# Designing an antibody against a MoaD/ThiS family protein

The surface this antibody covers combines helical turns, an exposed loop and a stretch of strand, with charged side chains beside small nonpolar patches. It belongs to a MoaD/ThiS family protein from a Solirubrobacterales bacterium. All structures and outcomes here come from computation, with no experiment behind them.

Target: MEVRIRLGSGIARFAKAPMLRLELPAGATVDDVYERLAAGHPELAPALRSALPVLRGVHVERGRQLAHGDEVALLAPVAGG

Starting antibody Fv: VH: QVQLQQSGAELVKPGASVKLSCKASGYTSTDSFYYWVKQRPGQGLEWIGEIYTYDDETNFNEKFKSKATLTVDKSSSTAYMQLSSLTSEDSAVYYCTRVDWDTYWGQGTLVTVSA VL: DIQMTQSPASLSVSVGETVTITCRASENIYKNLAWYQQKQGKSPQLLVYAASNLADGVPSRFSGSGSGTQYSLKINSLQSEDFGSYYCQHKDSDGETFGGGTKLEIK

Predicted complex (target, then binder):
């Protein structure tokens, strides 16, 4: 299944892209997104440790199961926000 | 669908400057990267540099650092590249790209530097 | 900086043949490699992203493979519309690097 990843500016700067596509097994979770991104984009690993996942405008836990065409935002925490 | 429309062909004299434009539409990201690529006739692709629309941060191929200047006008969704001190070596097609879900390419702008 | 060495530089083949184009990176690029097709007078078009994923609308006769420093683009049963130039590309935080290109010509 294909999942779309939006990156907050603090993460996108290192990826040199605001968005990524990932191919994941059916039944994959948000945690699988982090694992796949870290494996394929080692430059993102520090930013990923503090990144917060958002699905359809709501923060979700890493165990959340994903479906084909889901769009997950990964946002850096806002310090004073 | 993301579309990039580049400005028309330029015929310029050695020593002059030229400013190329790239207007984007249909993108879903508020901020992204524009990349510029040079291709001389019959030659391969050369990356010139990039600009991040979030804060206008630029990064250049060292070969082009003194040749190219990149800017963005977010209100018009237009990226610009200025090429200075033109020589015949600068005669090429110049592509702009914008990253969205994929990298999207403009149609290219031919620059011909002729005495 | 990462260097991308693409081979062959040119290839003369007939319709229906199978073609393999290779790209070697100077260090591990973790499958962060794309393949582009450029037809004469046109802008490059994405064929493959992340080493092995076909872009939308790309025929299944195209396939990408590889890991580490070695990557390949394979075209099975070449069609007349497949002639043109092919480029590998790597992008990272330092910028973009293109391979030198492969010109695919009709024999």
């Amino acid at each position: 299944m294909e999942v779309r990843i939006r990156l907050g500016s603090g993460i996108a700067r290192f990826a040199k892209a605001p968005m990524l596509r990932l191919e994941l097994p059916a039944g994959a979770t948000v945690d699988d997104v982090y694992e796949r991104l870290a494996a394929g984009h080692p430059e993102l690993a520090p930013a990923l440790r503090s990144a917060l996942p958002v699905l359809r405008g709501v923060h979700v836990e890493r165990g959340r199961q994903l479906a084909h065409g889901d769009e997950v935002a990964l946002l850096a925490p806002v310090a004073g926000g | 669908q993301v579309q990039l429309q580049q400005s028309g062909a330029e015929l310029v004299k050695p020593g002059a400057s030229v400013k190329l434009s790239c207007k984007a539409s249909g993108y879903t990201s508020t901020d992204s990267f524009y990349y510029w690529v040079k291709q001389r006739p019959g030659q391969g692709l050369e990356w010139i540099g990039e600009i991040y629309t979030y804060d206008d941060e630029t990064n250049f191929n060292e070969k082009f650092k003194s040749k190219a200047t990149l800017t963005v006008d977010k209100s018009s969704s237009t990226a610009y590249m200025q090429l200075s001190s033109l020589t015949s070596e600068d005669s090429a097609v110049y592509y702009c790209t914008r990253v969205d879900w994929d990298t999207y390419w403009g149609q290219g702008t031919l620059v011909t530097v002729s005495a | 900086d990462i260097q991308m060495t693409q081979s062959p530089a040119s290839l003369s083949v007939s319709v229906g043949e199978t073609v393999t184009i290779t790209c070697r990176a100077s260090e591990n690029i973790y499958k962060n490699l794309a393949w582009y097709q450029q037809k004469q007078g046109k802008s490059p078009q994405l064929l493959v992203y992340a080493a092995s994923n076909l872009a939308d609308g790309v025929p299944s006769r195209f396939s990408g493979s590889g890991s580490g420093t070695q990557y390949s683009l394979k075209i099975n049963s070449l069609q007349s519309e497949d002639f043109g130039s092919y480029y590998c590309q790597h992008k990272d935080s330092d910028g973009e690097t293109f391979g030198g290109g492969t010109k695919l010509e009709i024999k």

Numbering runs sequentially along each chain. Antibody residues are marked heavy or light, and unmarked residues belong to the target. Each candidate is built on and compared with the baseline, the best design so far.

## 1. Heavy V99A/D100S

In CDR-H3, heavy Val99 rests against Ala17 and Pro18, and heavy Asp100 against Met19. What does shrinking both do?

The candidate is predicted to bind far worse, and no reliable complex emerges. Smaller side chains may leave the target loop poorly supported.

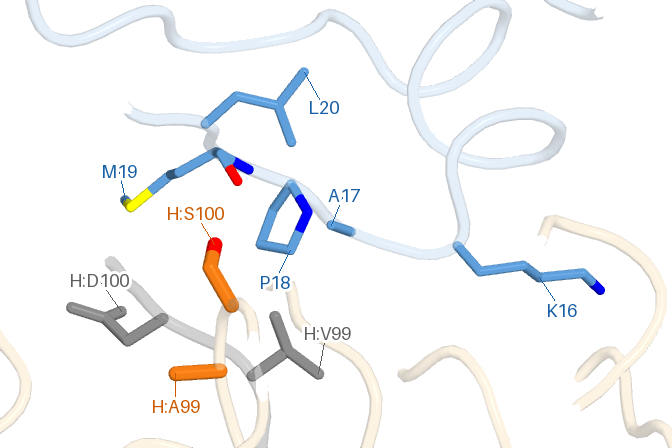
Heavy V99A/D100S overlaid on the earlier pose near Ala17, Pro18 and Met19, with old side chains gray, new ones orange and target residues blue. In every panel, a dashed line is a polar contact in that particular model; the text counts only contacts that most of the models share.

## 2. Heavy T28Y/D55I/E57D/V99R

Heavy Asp55 and Glu57 form salt bridges with Arg13, heavy Val99 meets Ala17 and Pro18, and heavy Thr28 grazes Arg6 and Met19. How do these replacements fare?

Predicted binding is much worse, with no dependable pose. Removing an acid from Arg13 and crowding arginine against a nonpolar patch are both plausible causes.

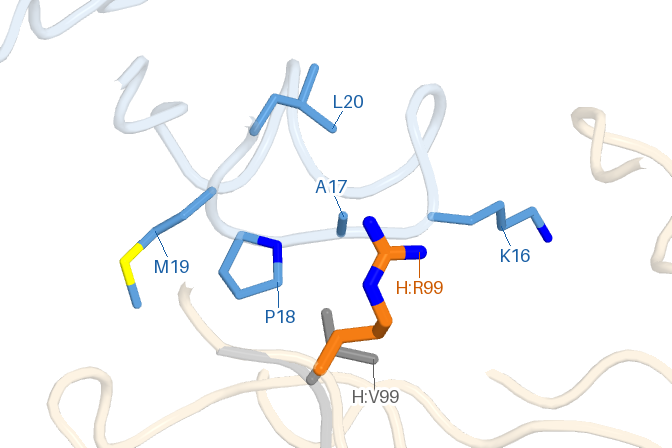
Heavy V99R beside Ala17, Pro18 and Met19.

## 3. Light N32S

Light Asn32, in CDR-L1, hydrogen-bonds to the Gly40 backbone. Does a shorter polar side chain make a difference?

Predicted binding is about the same, and the baseline stays. The serine makes no lasting contact, suggesting that this bond contributes little.

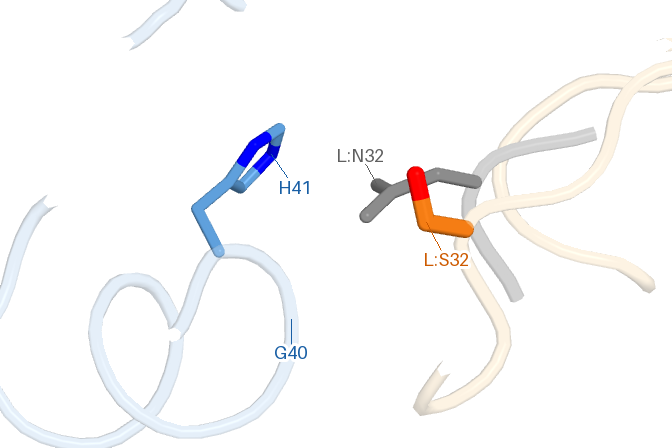
Light N32S near Gly40 and His41.

## 4. Heavy S29G/S32Q/Y52E and light Y30H

Heavy Ser29 touches Pro18 and Met19, heavy Ser32 touches Pro18, heavy Tyr52 lies on Ser9 and Arg13, and light Tyr30 covers Gly40 and Pro42. What follows from changing them together?

This candidate is predicted to bind far worse and finds no convincing pose. Lost aromatic packing could be responsible, though no edit is isolated.

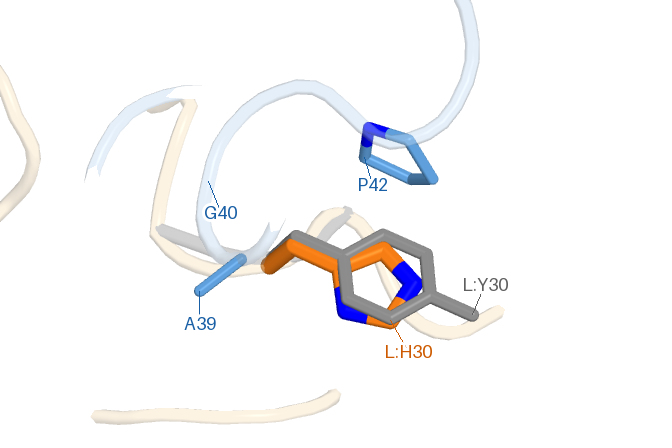
Light Y30H overlaid on the earlier pose near Gly40 and Pro42.

## 5. Heavy W101I

Heavy Trp101 spreads from CDR-H3 across Arg4, Ile5, Arg6, Met19 and Glu71. How does a smaller hydrophobic residue compare?

It is predicted to bind better and becomes the baseline. The isoleucine packs against Arg4, Met19 and Arg21, while heavy Ser32 loosens from Pro18 and heavy Asp100 from Met19. A compact, branched side chain probably fits these strands more comfortably than a broad ring.

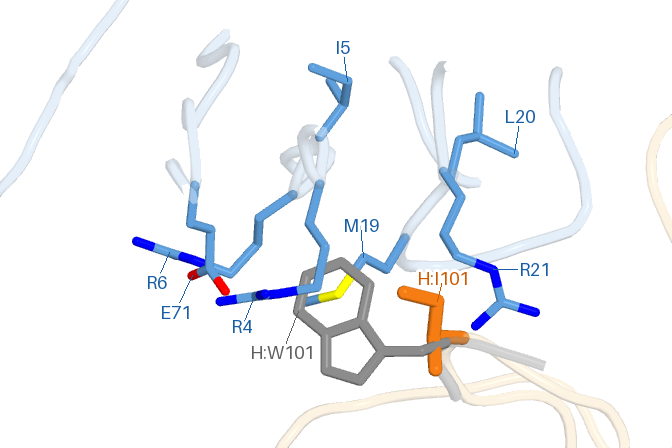
Heavy W101I among Arg4, Met19 and Arg21.

## 6. Heavy Y54D/I101F

Heavy Tyr54 sits against Ser9, and heavy Ile101 against Arg4, Met19 and Arg21. What if one position loses a ring and the other gains one?

The prediction is much worse binding, without a trustworthy pose. Either uncovering Ser9 or crowding the strands could explain it.

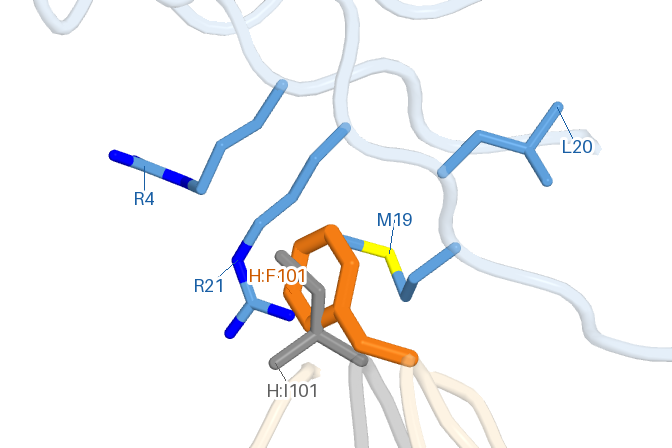
Heavy I101F beside Arg4, Met19 and Arg21.

## 7. Heavy D100F

Heavy Asp100 now only brushes Pro18 and Met19. What does phenylalanine do here?

The candidate is predicted to bind worse. The ring packs on both residues and its backbone hydrogen-bonds to that of Met19, but light Tyr49 loses its hold on Glu2 and Arg21. That distant loss may outweigh the local gain.

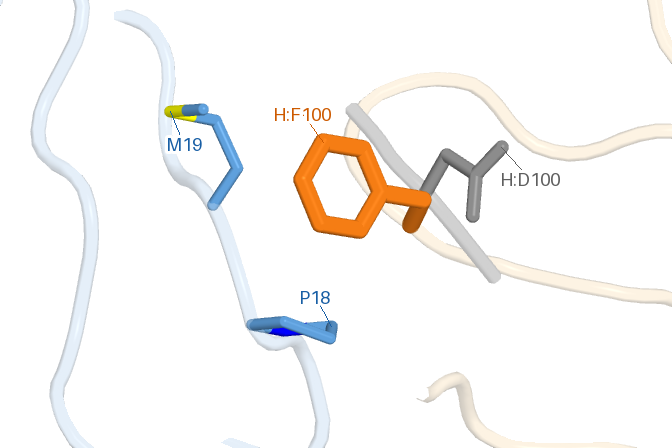
Heavy D100F next to Pro18 and Met19.

## 8. Heavy T30D/I101W and light Y30G/S93E

Heavy Thr30 has no stable contact, and light Ser93 skims Phe14, Lys16 and Glu43. Heavy Ile101 lies on the strands, and light Tyr30 on Gly40 and Pro42. How does this combination perform?

Predicted binding gets worse. Heavy Asp30 gains a salt bridge to Arg6, and light Glu93 a backbone hydrogen bond to Lys16. However, heavy Phe33 leaves Arg13, and the light chain loses hydrogen bonds to Gly40 and Glu2. The returning tryptophan may contribute, as in the earlier comparison.

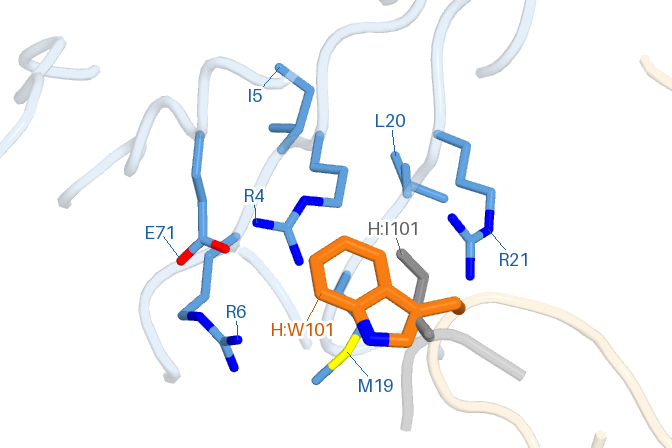
Heavy I101W near Arg4, Ile5, Met19 and Arg21.

## 9. Light K91D

Light Lys91, in CDR-L3, leans on Lys16 and hydrogen-bonds to its backbone. What happens when its charge is reversed?

The edit is predicted to make binding far worse, leaving no credible pose. An acid might seem to suit Lys16, but the backbone contact probably needs a long hydrogen-bond donor, which aspartate is not.

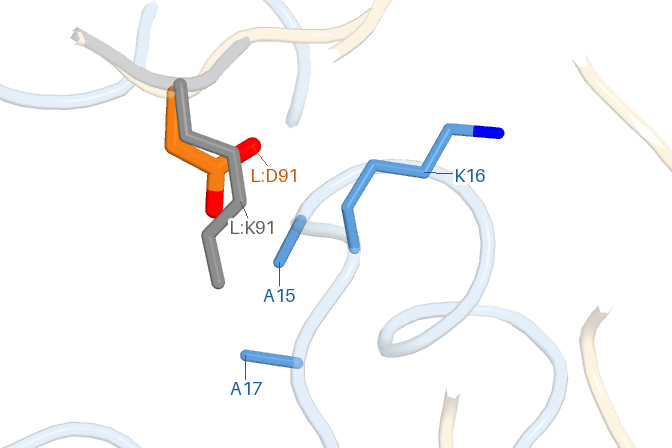
Light K91D overlaid on the earlier pose near Ala15, Lys16 and Ala17.

## 10. Heavy Y52V and light N32G/D92R/S93A

Heavy Tyr52 covers Ser9 and Arg13, light Asn32 bonds to Gly40, and light Asp92 and Ser93 both graze Lys16. Where do these edits lead?

They lead to much worse predicted binding. Light Ala93 gains a backbone hydrogen bond to Lys16, but heavy Val52 scarcely reaches Arg13 and the Gly40 bond disappears. The missing ring is a likely factor, as is arginine's positive charge near Lys16.

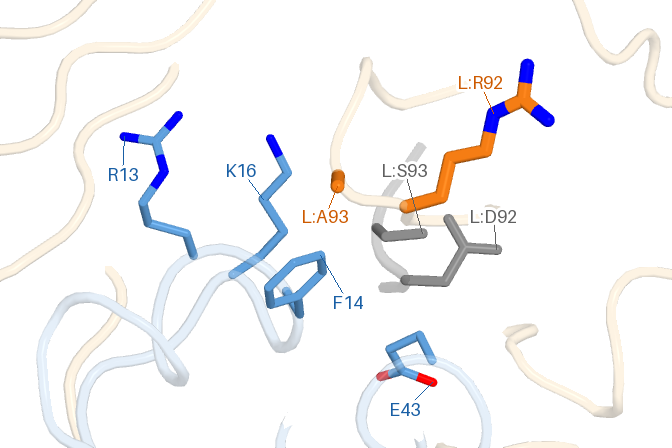
Light D92R/S93A near Arg13, Phe14 and Lys16.

## 11. Heavy F33Y

Heavy Phe33, in CDR-H1, nestles among Ala12, Arg13, Lys16 and Ala17. How much does an added hydroxyl matter?

The candidate is predicted to bind far worse, and its pose is uncertain. This niche seems to want a snug nonpolar ring, with no room or partner for a polar tip.

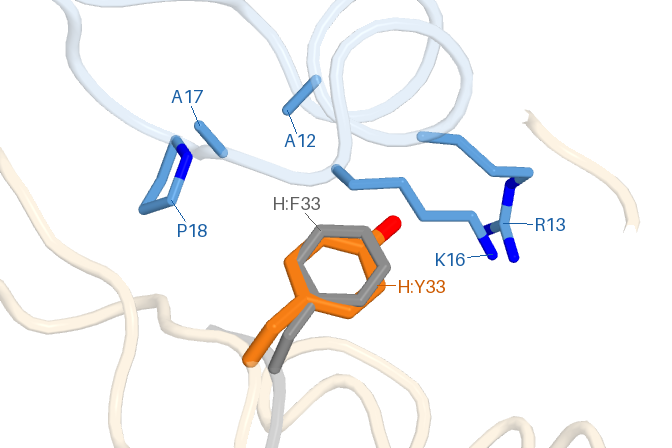
Heavy F33Y among Ala12, Arg13, Lys16 and Ala17.

## 12. Heavy D31I/Y52H/Y54M and light S93Q

Heavy Tyr52 and Tyr54 flank Ser9, while heavy Asp31 brushes Pro18 and light Ser93 skims Phe14, Lys16 and Glu43. What comes of replacing them?

Much worse binding is predicted, with no settled complex. Losing both CDR-H2 tyrosines may strip support from the target helix, though the other edits could share the blame.

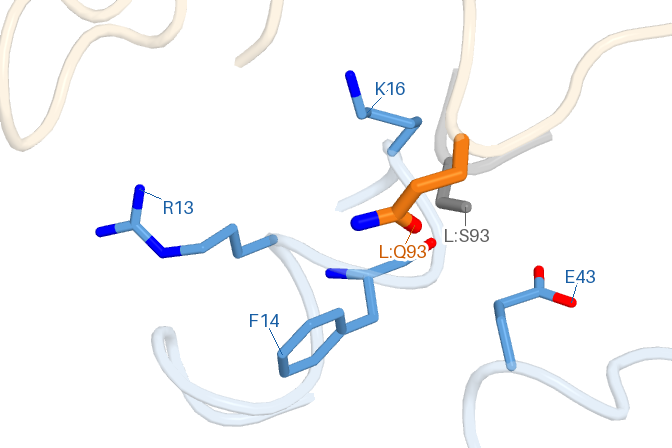
Light S93Q near Phe14, Lys16 and Glu43.

## 13. Heavy D100F and light N32S/N53W/S93Y

Light Asn32 bonds to Gly40. The other contacts are faint: heavy Asp100 with Pro18 and Met19, light Asn53 with Glu23, and light Ser93 with Phe14, Lys16 and Glu43. What do these aromatics and a serine change?

The candidate is predicted to bind better, and all its edits enter the baseline. Light Trp53 covers Arg36, Ala39 and Gly40, while light Tyr93 packs on Arg13 and Phe14 and makes a backbone hydrogen bond to Lys16. Heavy Phe100 engages Pro18 and Met19, light Ser32 bonds to Glu43, and light Tyr30 loses its packing. Neither heavy D100F nor light N32S helps alone, so the gain probably involves the new light-chain rings.

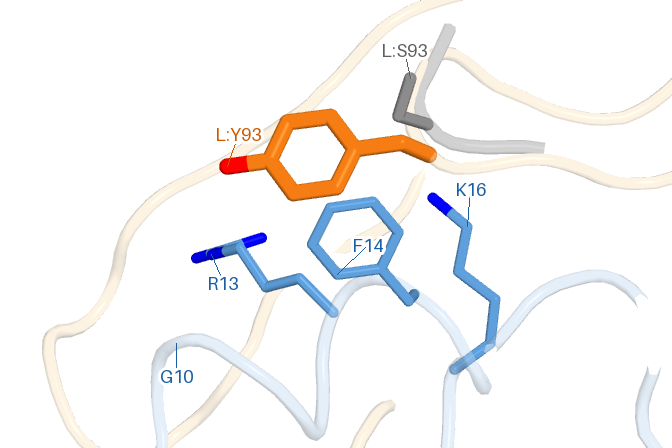
Light S93Y near Arg13, Phe14 and Lys16, with the old binder overlaid on the new pose.

## 14. Heavy F33N/D55F/I101S and light E96P

Heavy Phe33 fills its niche, heavy Asp55 pairs with Arg13, heavy Ile101 lies along Met19 to Arg21, and light Glu96 grazes Lys16. How does the interface respond?

Binding is predicted to be far worse, and no reliable pose remains. Giving up hydrophobic packing and a salt bridge together is the likely cause.

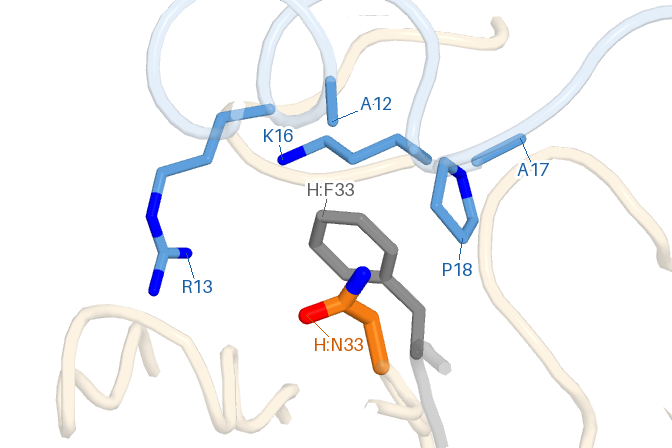
Heavy F33N overlaid on the earlier pose near Ala12, Arg13 and Lys16.

## 15. Light Y30G/Y49H

Light Tyr30 now hardly reaches Pro42, and the framework residue light Tyr49 only brushes Gly40. What is the effect of smaller residues?

Predicted binding is better, making this the baseline. Light His49 packs against Gly40 and hydrogen-bonds to its backbone, while light Gly30 stays marginal. The histidine plausibly suits the exposed backbone, although it is never tried alone.

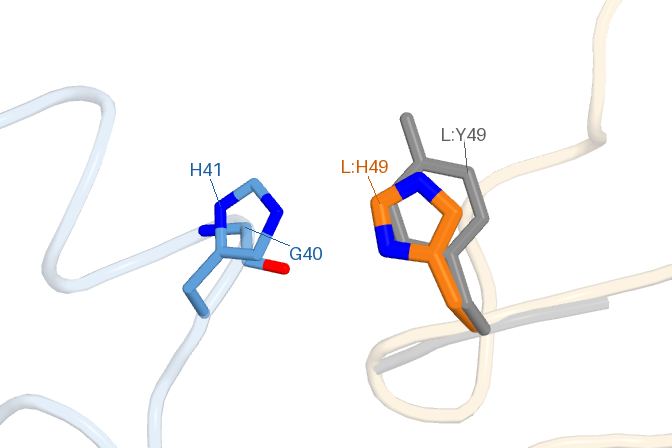
Light Y49H beside Gly40 and His41.

## 16. Light Y93D

Light Tyr93 packs on Arg13 and Phe14, with a backbone hydrogen bond to Lys16. How does an acid compare beside these basic residues?

It is predicted to bind worse. The aspartate keeps the Phe14 contact and the backbone bond but loses Arg13, suggesting that a ring against the arginine is worth more than nearby negative charge.

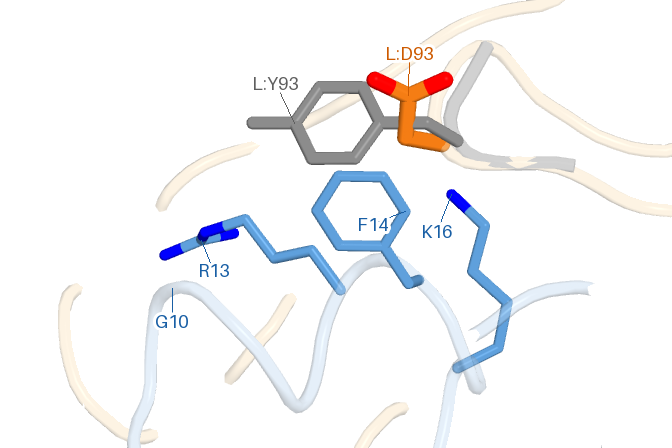
Light Y93D near Arg13, Phe14 and Lys16.

## 17. Light D94E

Light Asp94 makes only glancing contact with Lys16. Does lengthening it matter?

Predicted binding is essentially unchanged, so the baseline stands. The glutamate has no persistent partner and probably faces solvent.

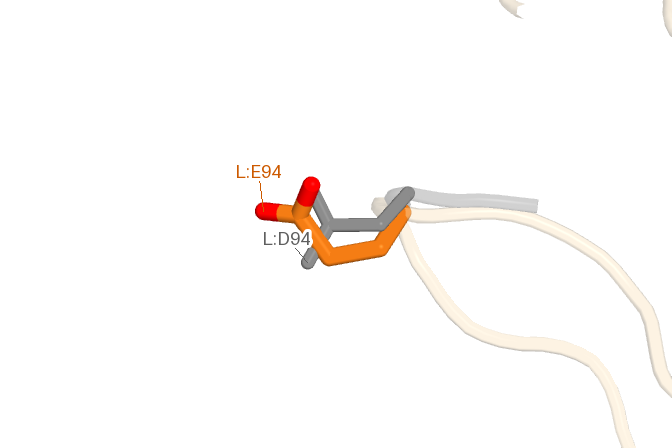
Light D94E, with no target residue close enough to draw.

## 18. Heavy F33R/Y35H/E57L and light S32D

Heavy Phe33 occupies its niche, and heavy Glu57 has a backbone hydrogen bond to Arg13. Heavy Tyr35 makes no steady contact, and light Ser32 now just skims Pro42 and Glu43. What do these edits bring?

The candidate is predicted to bind far worse, with no dependable pose. Arginine between Arg13 and Lys16 probably adds repulsion while removing the ring, but the other edits may contribute.

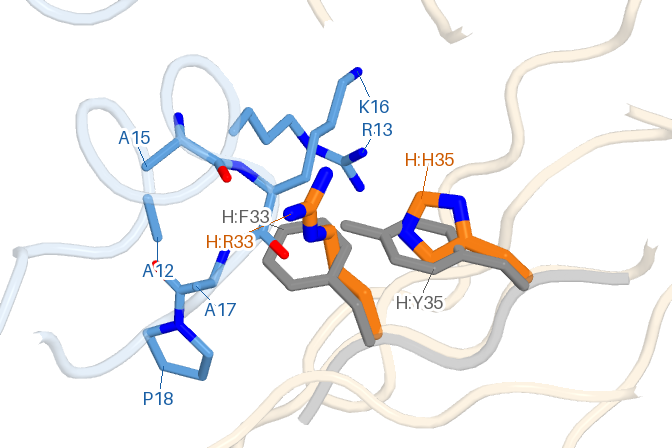
Heavy F33R/Y35H overlaid on the earlier pose near Ala12, Arg13 and Lys16.

## What this target wants

The best design is candidate 15, which carries heavy D100F/W101I and light Y30G/N32S/Y49H/N53W/S93Y. It has a confidently modelled interface and is predicted to bind far better than the start.

Final design: VH: QVQLQQSGAELVKPGASVKLSCKASGYTSTDSFYYWVKQRPGQGLEWIGEIYTYDDETNFNEKFKSKATLTVDKSSSTAYMQLSSLTSEDSAVYYCTRVFIDTYWGQGTLVTVSA VL: DIQMTQSPASLSVSVGETVTITCRASENIGKSLAWYQQKQGKSPQLLVHAASWLADGVPSRFSGSGSGTQYSLKINSLQSEDFGSYYCQHKDYDGETFGGGTKLEIK

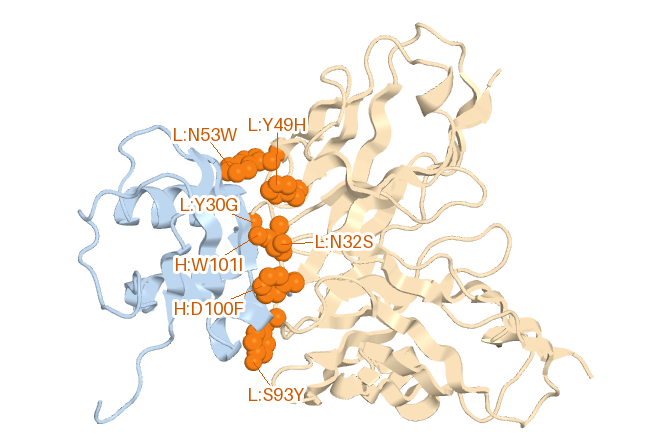
The final complex, with the target pale blue, the binder pale orange and side chains that differ from the start as orange spheres.

The predictions favor aromatic packing around the target's Ser9 to Pro18 stretch, from heavy Phe33, Tyr52 and Tyr54 and light Tyr93. Acids at heavy 50, 55 and 102 pair with Arg13, Lys16 and Arg21, and light Lys91 offers a long donor to the nearby backbone.

Along Ala17 to Arg21, they favor compact hydrophobes at heavy 99 and 101, with heavy Phe100 accepted only alongside other edits. Around Gly40, they favor light Trp53 for packing and light His49 for hydrogen bonding, though both arrive with companion edits. Light 32 and 94 tolerate conservative swaps.

The predictions argue against a polar group at heavy 33, a bulky ring at heavy 101, and acids at light 91 or 93. They also warn that a new contact may not pay when it disturbs others elsewhere.